# Reading a nanobody interface on a DUF2383 protein

The target is a DUF2383 domain-containing protein from Gammaproteobacteria, and the sequence shown may be just one domain of it. Its site is largely helical, with an oily patch among charged side chains.

Target sequence: MKTRQAADNPMRFEQVKEVLEHVIDYHRELAAEYRKLAKQAHDGRVRMLLIYLADHEDRMRTGLERYQSGDHRSVLNTWMQNAPDLGHPKILEELKGCLCCTSVEEVLELAEKIHDTLTDMYRTLASHAAIADERLLFESLADRQLAENRRLSRDAARLDMY

Starting binder, a 123-residue nanobody: QVQLVETGGGLVQAGGSLRLSCVASGGTFSIIAMGWFRQAPGKERDFVAGIVWSDGDTYYQDSVKGRFTISRDNAKNTVYLQMNSLKPEDTAVYYCKAMARDLGPSDDTSFVWGRGTLVTVSS

The predicted pose of the binder on its target:
């Protein structure tokens, strides 16, 4: 049910699977916003970068969905106290009102900020992990996110070479 | 490795029409987006038209709206540019560009240009 996610802030206990569901929703919303911005973009390079970013967010989401459907019940059912609230409003509102979406550099800066925030969140979750398998999960997610950030920097340079 | 091959360029009189085609091939991939760019002599390469593969949304440079139509054939991994009411200022080398995801082990995204096809519009 929704009672732990929606209303009960003073004593927040979330299972790992619920934290991953929040991250999945976050990736879904990011992809949707990037596609909306791409429809509005005037510069073809900016549009292509936004479409690339939407696809990237979908790949990250699909990877997490695949993990949740796998045989990982012991990790997924682990309870976490004080799990960070990813809450979409601040960073997503920066994206929705993006005054900087007129250049490739400005979009990259926002995307990097979003990706760094997620990497830091995973590291924090790993540091609070109750069991080794939980720690390994979040460490691997942080490493994956960092590797994708490096891939973005490389691929963005190739977008500018048209 | 994805490769792009453009066809359909040539010489045409002003007011005429041409249809460009671009086929993506090589390996196992899914297309994220494709588009057309052009480069006139002494000028920068400029966006002409693009299409997002997942939903078919199309985008055009203002100067070609109403004259050019981009379309796709998903089964053939092919994008087309129908160019009508051609003007001498449309003279350029036309390049196809694709953003594609490798479905192999790398799961990498590639940005690929074709080698170009020349369109000459005589007055």
């Amino acid at each position: 049910m929704k009672t732990r996610q929606a209303a009960d802030n003073p004593m927040r206990f979330e299972q790992v699977k619920e934290v991953l569901e929040h991250v999945i929703d976050y990736h879904r919303e990011l992809a949707a916003e990037y596609r909306k911005l791409a429809k509005q973009a005037h510069d073809g390079r900016v549009r292509m970068l936004l479409i690339y970013l939407a696809d990237h967010e979908d790949r990250m989401r699909t990877g997490l969905e695949r993990y949740q459907s796998g045989d990982h019940r012991s990790v997924l059912n682990t309870w976490m106290q004080n799990a960070p609230d990813l809450g979409h409003p601040k960073i997503l509102e920066e994206l929705k009102g993006c005054l900087c979406c007129t250049s490739v550099e400005e979009v990259l800066e926002l995307a990097e900020k979003i990706h760094d925030t997620l990497t830091d969140m995973y590291r924090t979750l790993a540091s609070h992990a109750a069991i080794a398998d939980e720690r390994l999960l979040f460490e691997s997610l942080a490493d994956r996110q960092l590797a994708e950030n490096r891939r973005l920097s490389r691929d963005a340079a190739r977008l500018d070479m048209y | 490795q994805v490769q792009l091959v453009e066809t359909g360029g040539g010489l045409v009189q002003a007011g005429g029409s041409l249809r460009l085609s671009c086929v993506a091939s090589g390996g196992t991939f899914s297309i994220i987006a494709m588009g057309w760019f052009r480069q006139a002599p002494g000028k920068e390469r400029d966006f002409v038209a693009g299409i997002v593969w997942s939903d078919g949304d199309t985008y055009y440079q203002d100067s070609v709206k109403g004259r050019f139509t981009i379309s796709r054939d998903n089964a053939k991994n092919t994008v087309y540019l129908q160019m009508n009411s051609l003007k001498p200022e449309d003279t350029a080398v036309y390049y196809c560009k694709a953003m594609a995801r490798d479905l192999g082990p790398s799961d990498d995204t590639s940005f690929v240009w074709g080698r170009g096809t020349l369109v000459t519009v005589s007055s």

Numbering runs sequentially along each chain, without an antibody scheme. Every structure here is modeled, so every effect on binding is a prediction and not a measurement.

At the start, the binder's CDR3 lies against the target's M48, Y52 and residues 154 to 159, while CDR2 meets K39, R47 and I51. Each step makes one binder mutation in the best design so far, the incumbent, which is replaced only when beaten.

## The charged rim and the aromatic contacts

Step 1. Per the model, D107R probably leaves recognition of the target intact. In CDR3, D107 only grazes the target's R59 and R151. The arginine makes a backbone hydrogen bond to R151 but brings positive charge near R59, and these effects may cancel. The incumbent stays.

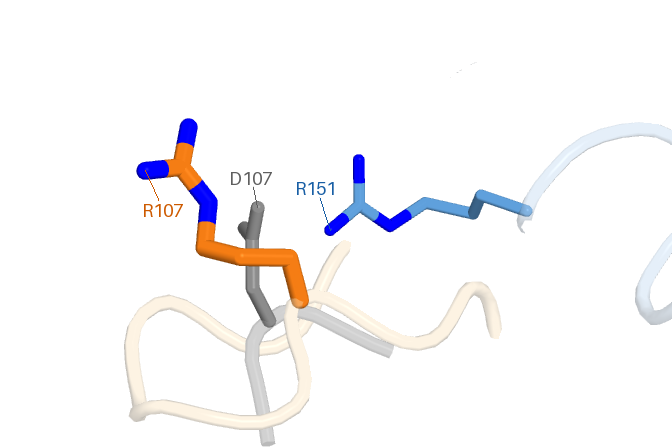
D107R near the target's R151, with the old side chain gray, the new one orange and target residues blue. Here and below, any dashes link polar atoms that lie close in one sampled model; the discussion ignores those that don't recur across predictions.

Step 2. What I32E is predicted to do to binding is weaken it. I32, in CDR1, packs against the target's D55, and with glutamate the model cannot place the binder reliably. Repulsion between two acids is a plausible cause.

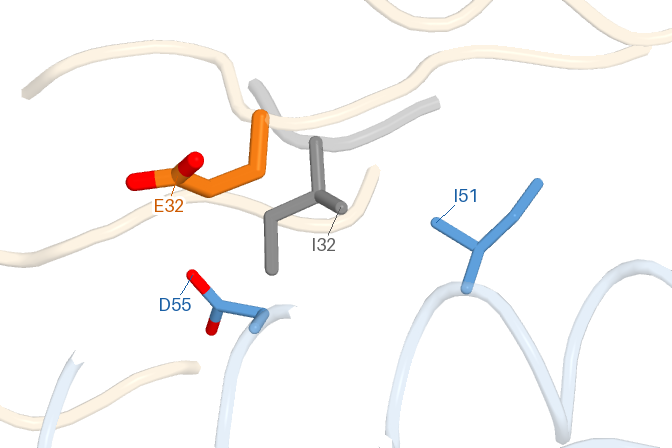
I32E with the target's I51 and D55.

Step 3. D55L against the incumbent, in predicted binding: a tie. The binder's own D55, in CDR2, has no stable partner in this pose. Leucine reaches the target's R35 and some packing appears elsewhere, but the salt bridge from binder D57 to target K39 disappears. The trade seems even, and aspartate stays.

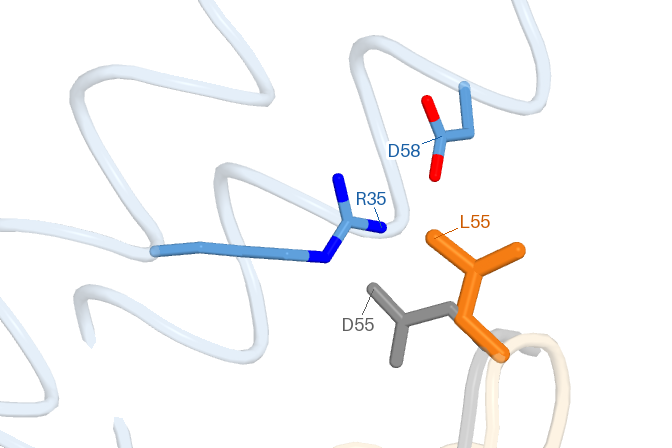
The binder's D55L with the target's R35 and D58.

Step 4. The computed binding verdict for D108S is steady. This CDR3 aspartate forms a salt bridge with the target's R154, which serine hardly reaches. The ion pair apparently contributes little, as is common where water competes for charges. The mutation is not kept.

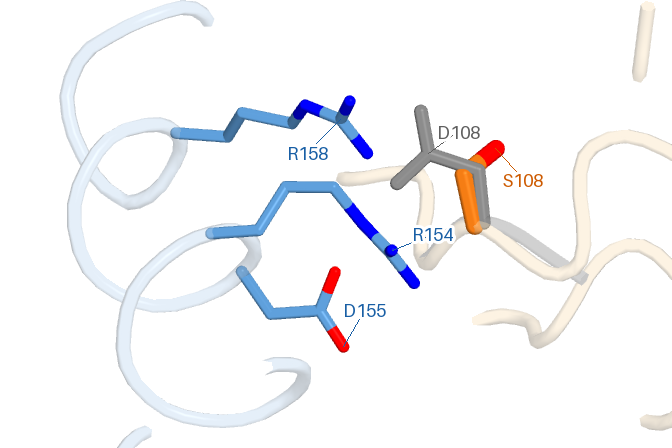
D108S with the target's R154, D155 and R158.

Step 5. Per the model, F111Y probably impairs recognition of the target. F111, in CDR3, nestles among the target's Y52, D155, R158 and L159, whereas the tyrosine variant has no dependable pose. The added hydroxyl may lack room or a hydrogen-bonding partner.

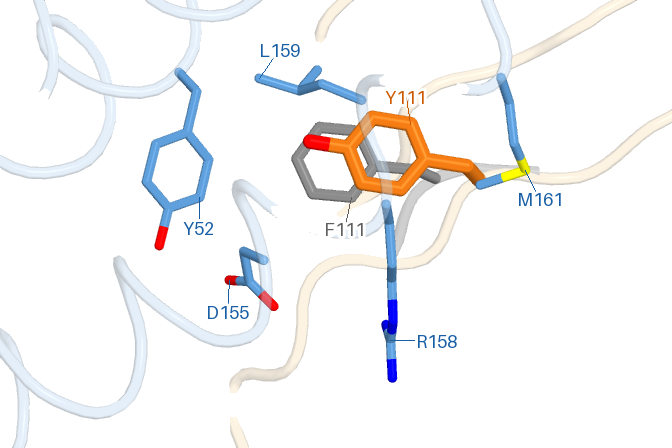
F111Y with the target's Y52, D155, R158, L159 and M161.

## The M48 patch and the surface around K39

Step 6. What M99I is expected to do to binding is strengthen it. M99, in CDR3, packs on the target's M48 and Y52. Isoleucine keeps both and adds I51, so a compact, branched hydrocarbon seems to fit this patch better.

The pose also shifts. Binder F37 and K97 gain contact with M48, while a few contacts lapse, including the D108 bridge to the target's R154. M99I is carried forward, and in this new incumbent the binder's D55 pairs with the target's K39.

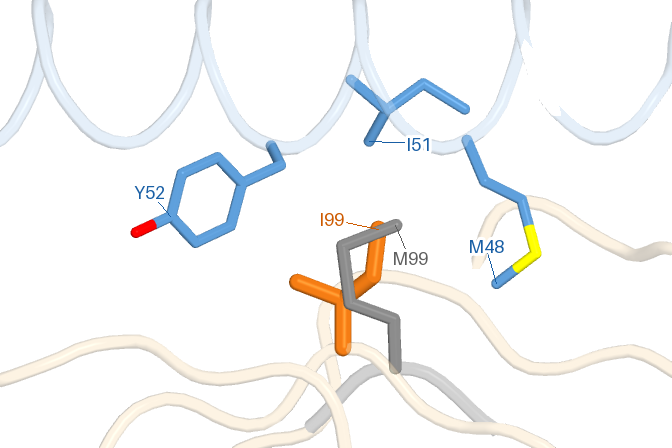
M99I with the target's M48, I51 and Y52.

Step 7. D57E against the incumbent, in predicted binding: advantage to the incumbent. D57, in CDR2, forms a salt bridge with the target's K39. Glutamate merely packs against that lysine, and the neighboring bridge from binder D55 goes too. The charge is unchanged, so the extra methylene probably spoils the geometry.

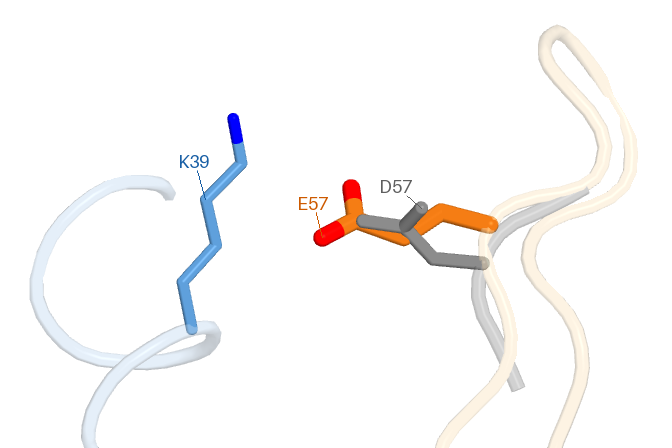
D57E with the target's K39.

Step 8. The modeled binding verdict for R101K is worsened. Both side chains at this CDR3 position pack against the target's R59 despite the like charge. Binder D55 loses its bridge to K39, but the local contacts do not explain the decline.

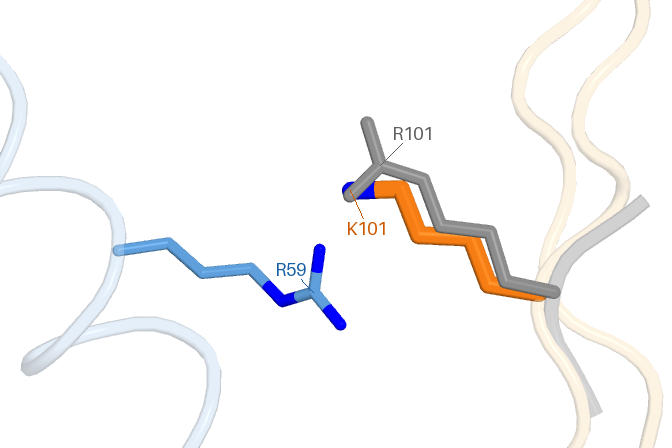
R101K with the target's R59.

Step 9. Per the model, I99F probably impairs recognition of the target severely. Isoleucine rests on the target's M48, I51 and Y52, while phenylalanine yields no credible pose. Hydrophobicity alone is not enough, and the rigid ring is likely too bulky.

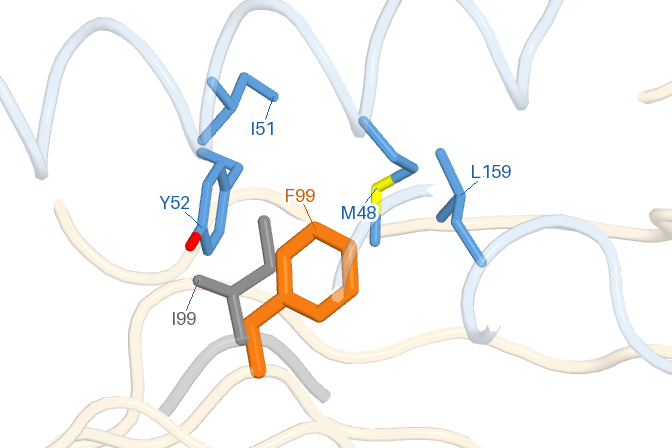
I99F with the target's M48, I51, Y52 and L159.

Step 10. What D55Y is predicted to do to binding is weaken it greatly. Tyrosine removes the binder aspartate that now pairs with the target's K39, and the model no longer settles on a complex. Leucine was tolerated here in the earlier pose, so the ring's bulk or the changed setting may matter as much as the lost charge.

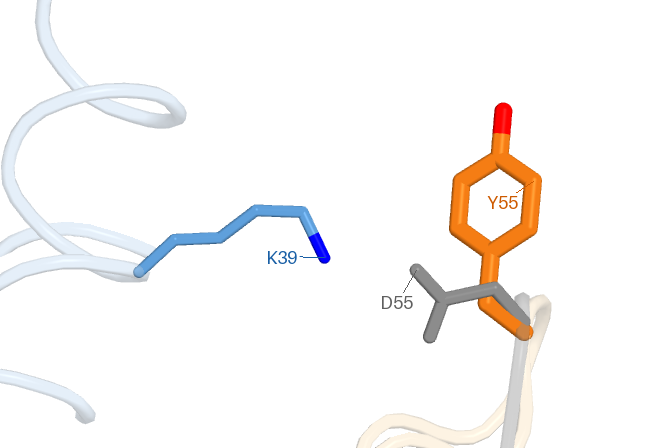
The binder's D55Y, laid onto the earlier design's pose, with the target's K39.

Step 11. Y59G against the incumbent, in computed binding: a large advantage to the incumbent. Y59, in CDR2, lies against the target's R47, which glycine scarcely touches. The bridge from binder D57 to K39 is also lost. Removing the ring probably costs both a packing surface and support for the loop.

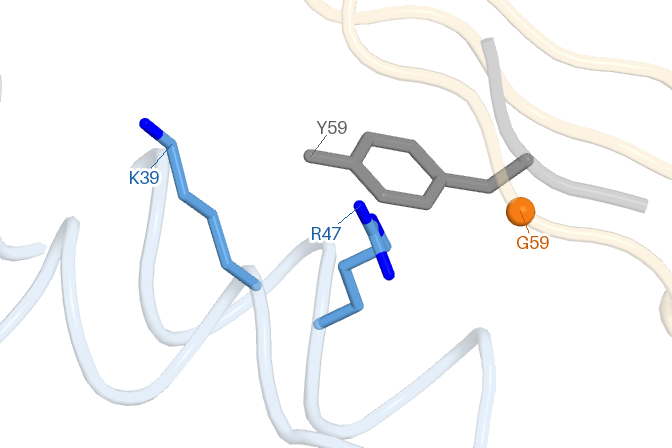
Y59G with the target's K39 and R47.

## The neighborhoods of Y52 and R47

Step 12. The predicted binding verdict for F111L is steady. In the incumbent, F111 touches the target's M48, L49, Y52 and D155. Leucine retains only Y52, and binder D55 loses its bridge to K39, suggesting that this bridge is dispensable. Given the tyrosine result, position 111 seems to need a nonpolar side chain more than a ring. Phenylalanine stays.

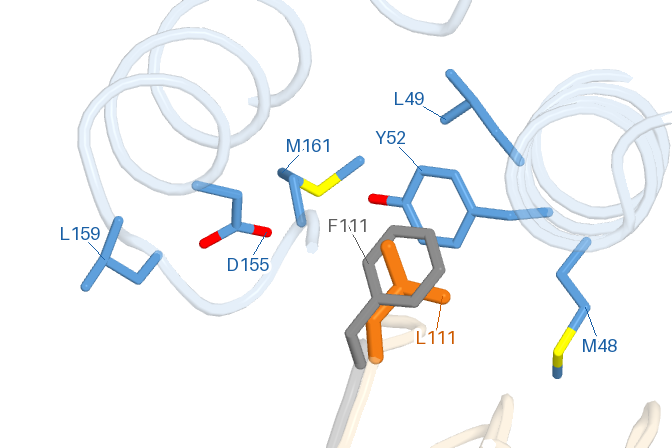
F111L with the target's M48, L49, Y52, D155, L159 and M161.

Step 13. Per the model, I99Q probably does severe harm to recognition of the target. The packing of isoleucine on the target's M48, I51 and Y52 gives way to an uncertain pose. Glutamine is close to the original methionine in size, so burying its polar amide is the likely problem.

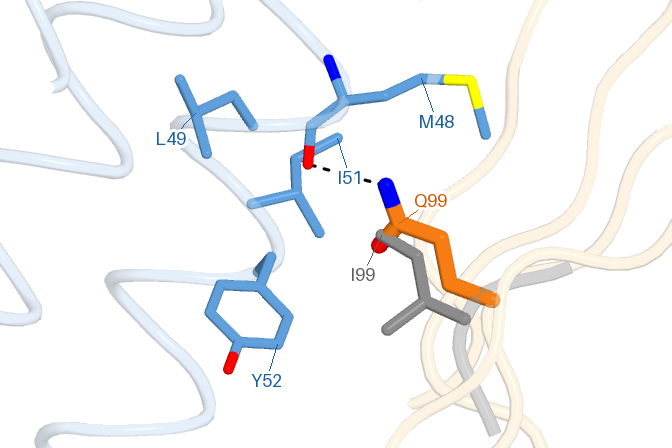
I99Q with the target's M48, L49, I51 and Y52.

Step 14. What T109I is expected to do to binding is weaken it sharply. T109, in CDR3, packs on the target's Y52 and hydrogen-bonds to its D55 and R59. Isoleucine is larger and has no hydroxyl, and the variant cannot be placed with confidence. This spot appears to favor a small polar residue.

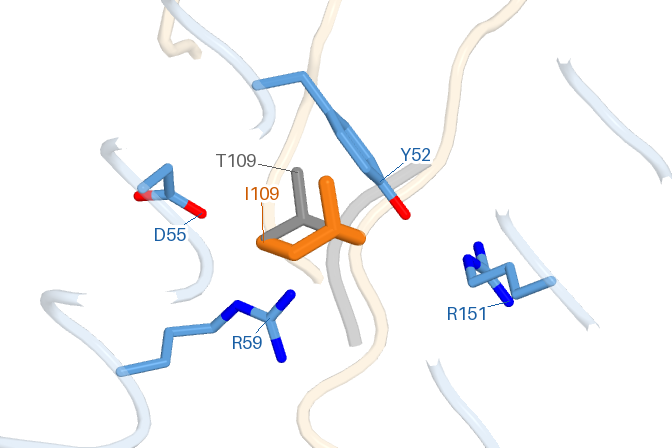
T109I, laid onto the earlier design's pose, with the target's Y52, D55, R59 and R151.

Step 15. Y59V against the incumbent, in modeled binding: advantage to the incumbent. Valine still packs on the target's R47, but the pose shifts, gaining some contacts and losing others, such as binder K97 with target M48. The penalty is milder than with glycine, consistent with valine replacing part of the ring's surface.

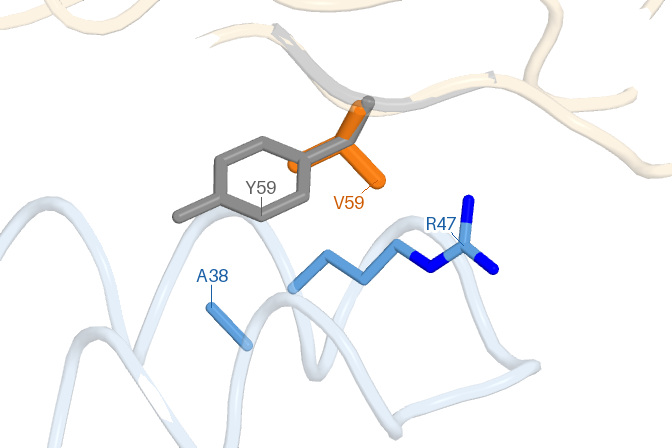
Y59V with the target's A38 and R47.

## The I51 face and the R151 edge

Step 16. The computed binding verdict for A33T is steady. A33, in CDR1, only brushes the target's M48 and I51, and threonine packs on both. However, binder I99 loses I51, and T109 loses its hydrogen bond to the target's D55. Gains and losses seem to balance, and alanine stays.

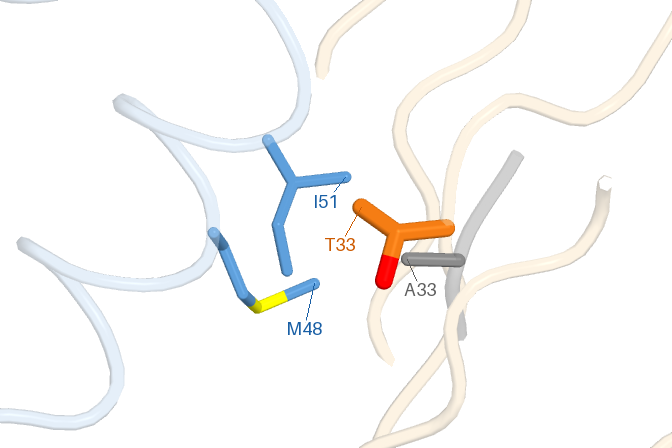
A33T with the target's M48 and I51.

Step 17. Per the model, D108M probably enhances recognition of the target. In this pose D108 forms a salt bridge with the target's R151, and methionine packs against that arginine instead. Serine brought no gain earlier, so the benefit probably comes from nonpolar contact with the arginine's long side chain more than from removing charge. D108M joins M99I in the incumbent.

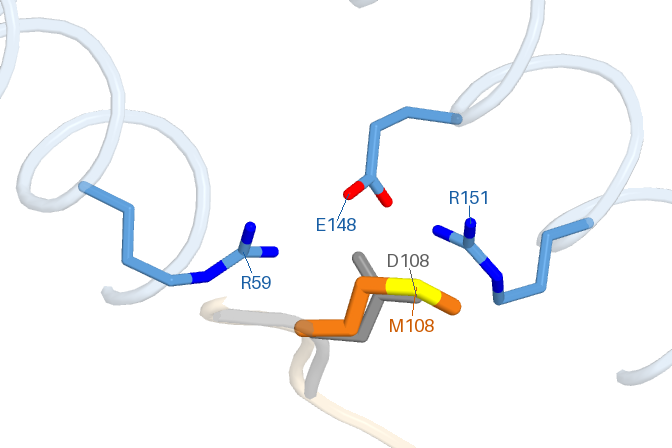
D108M with the target's R59, E148 and R151.

Step 18. What A33F is predicted to do to binding is strengthen it. Alanine barely reaches the target's I51, whereas phenylalanine packs on both M48 and I51. The pose shifts: framework F37 trades the target's R45 for G44, and framework F47 moves from G44 to R47 and M48. Threonine touched the same two residues without benefit, so the larger nonpolar surface, or the reseating it brings, probably matters. A33F is kept.

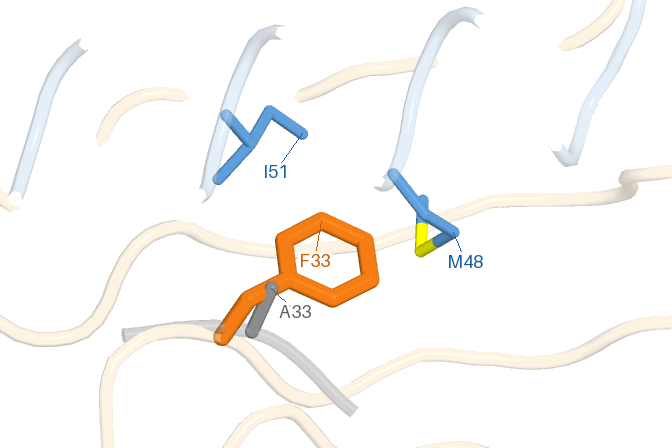
A33F with the target's M48 and I51.

## What this target wants from a binder

The best design overall carries A33F, M99I and D108M. Its interface is modeled with confidence, and it is predicted to bind far better than the starting nanobody.

Final sequence: QVQLVETGGGLVQAGGSLRLSCVASGGTFSIIFMGWFRQAPGKERDFVAGIVWSDGDTYYQDSVKGRFTISRDNAKNTVYLQMNSLKPEDTAVYYCKAIARDLGPSDMTSFVWGRGTLVTVSS

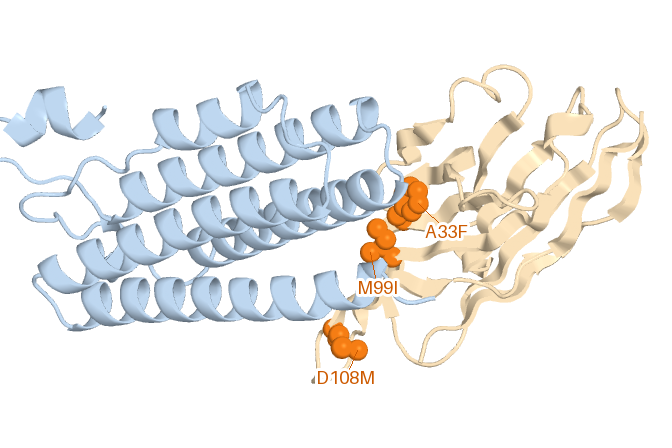
The final complex, with the target pale blue, the binder pale orange and the side chains that differ from the start as orange spheres.

The predictions favor nonpolar cover for the target's M48, I51 and Y52, shaped to each binder position: a ring at 33, a compact branched chain at 99, and phenylalanine or leucine at 111. Framework F37 and F47 add packing around M48.

At the rim, they favor tyrosine at binder position 59 against the target's R47, and the short acid D57 against K39. In CDR3 they favor arginine at 101, threonine at 109, and methionine at 108, which ends up against the target's R154 and R158. Charge matters unevenly, since position 107 tolerates either sign and 108 does better with methionine than with its salt bridge.

The modeled results argue against a ring or an amide at binder position 99, tyrosine at 55 or 111, an acid at 32, a longer acid at 57, lysine at 101, a small residue at 59, and isoleucine at 109.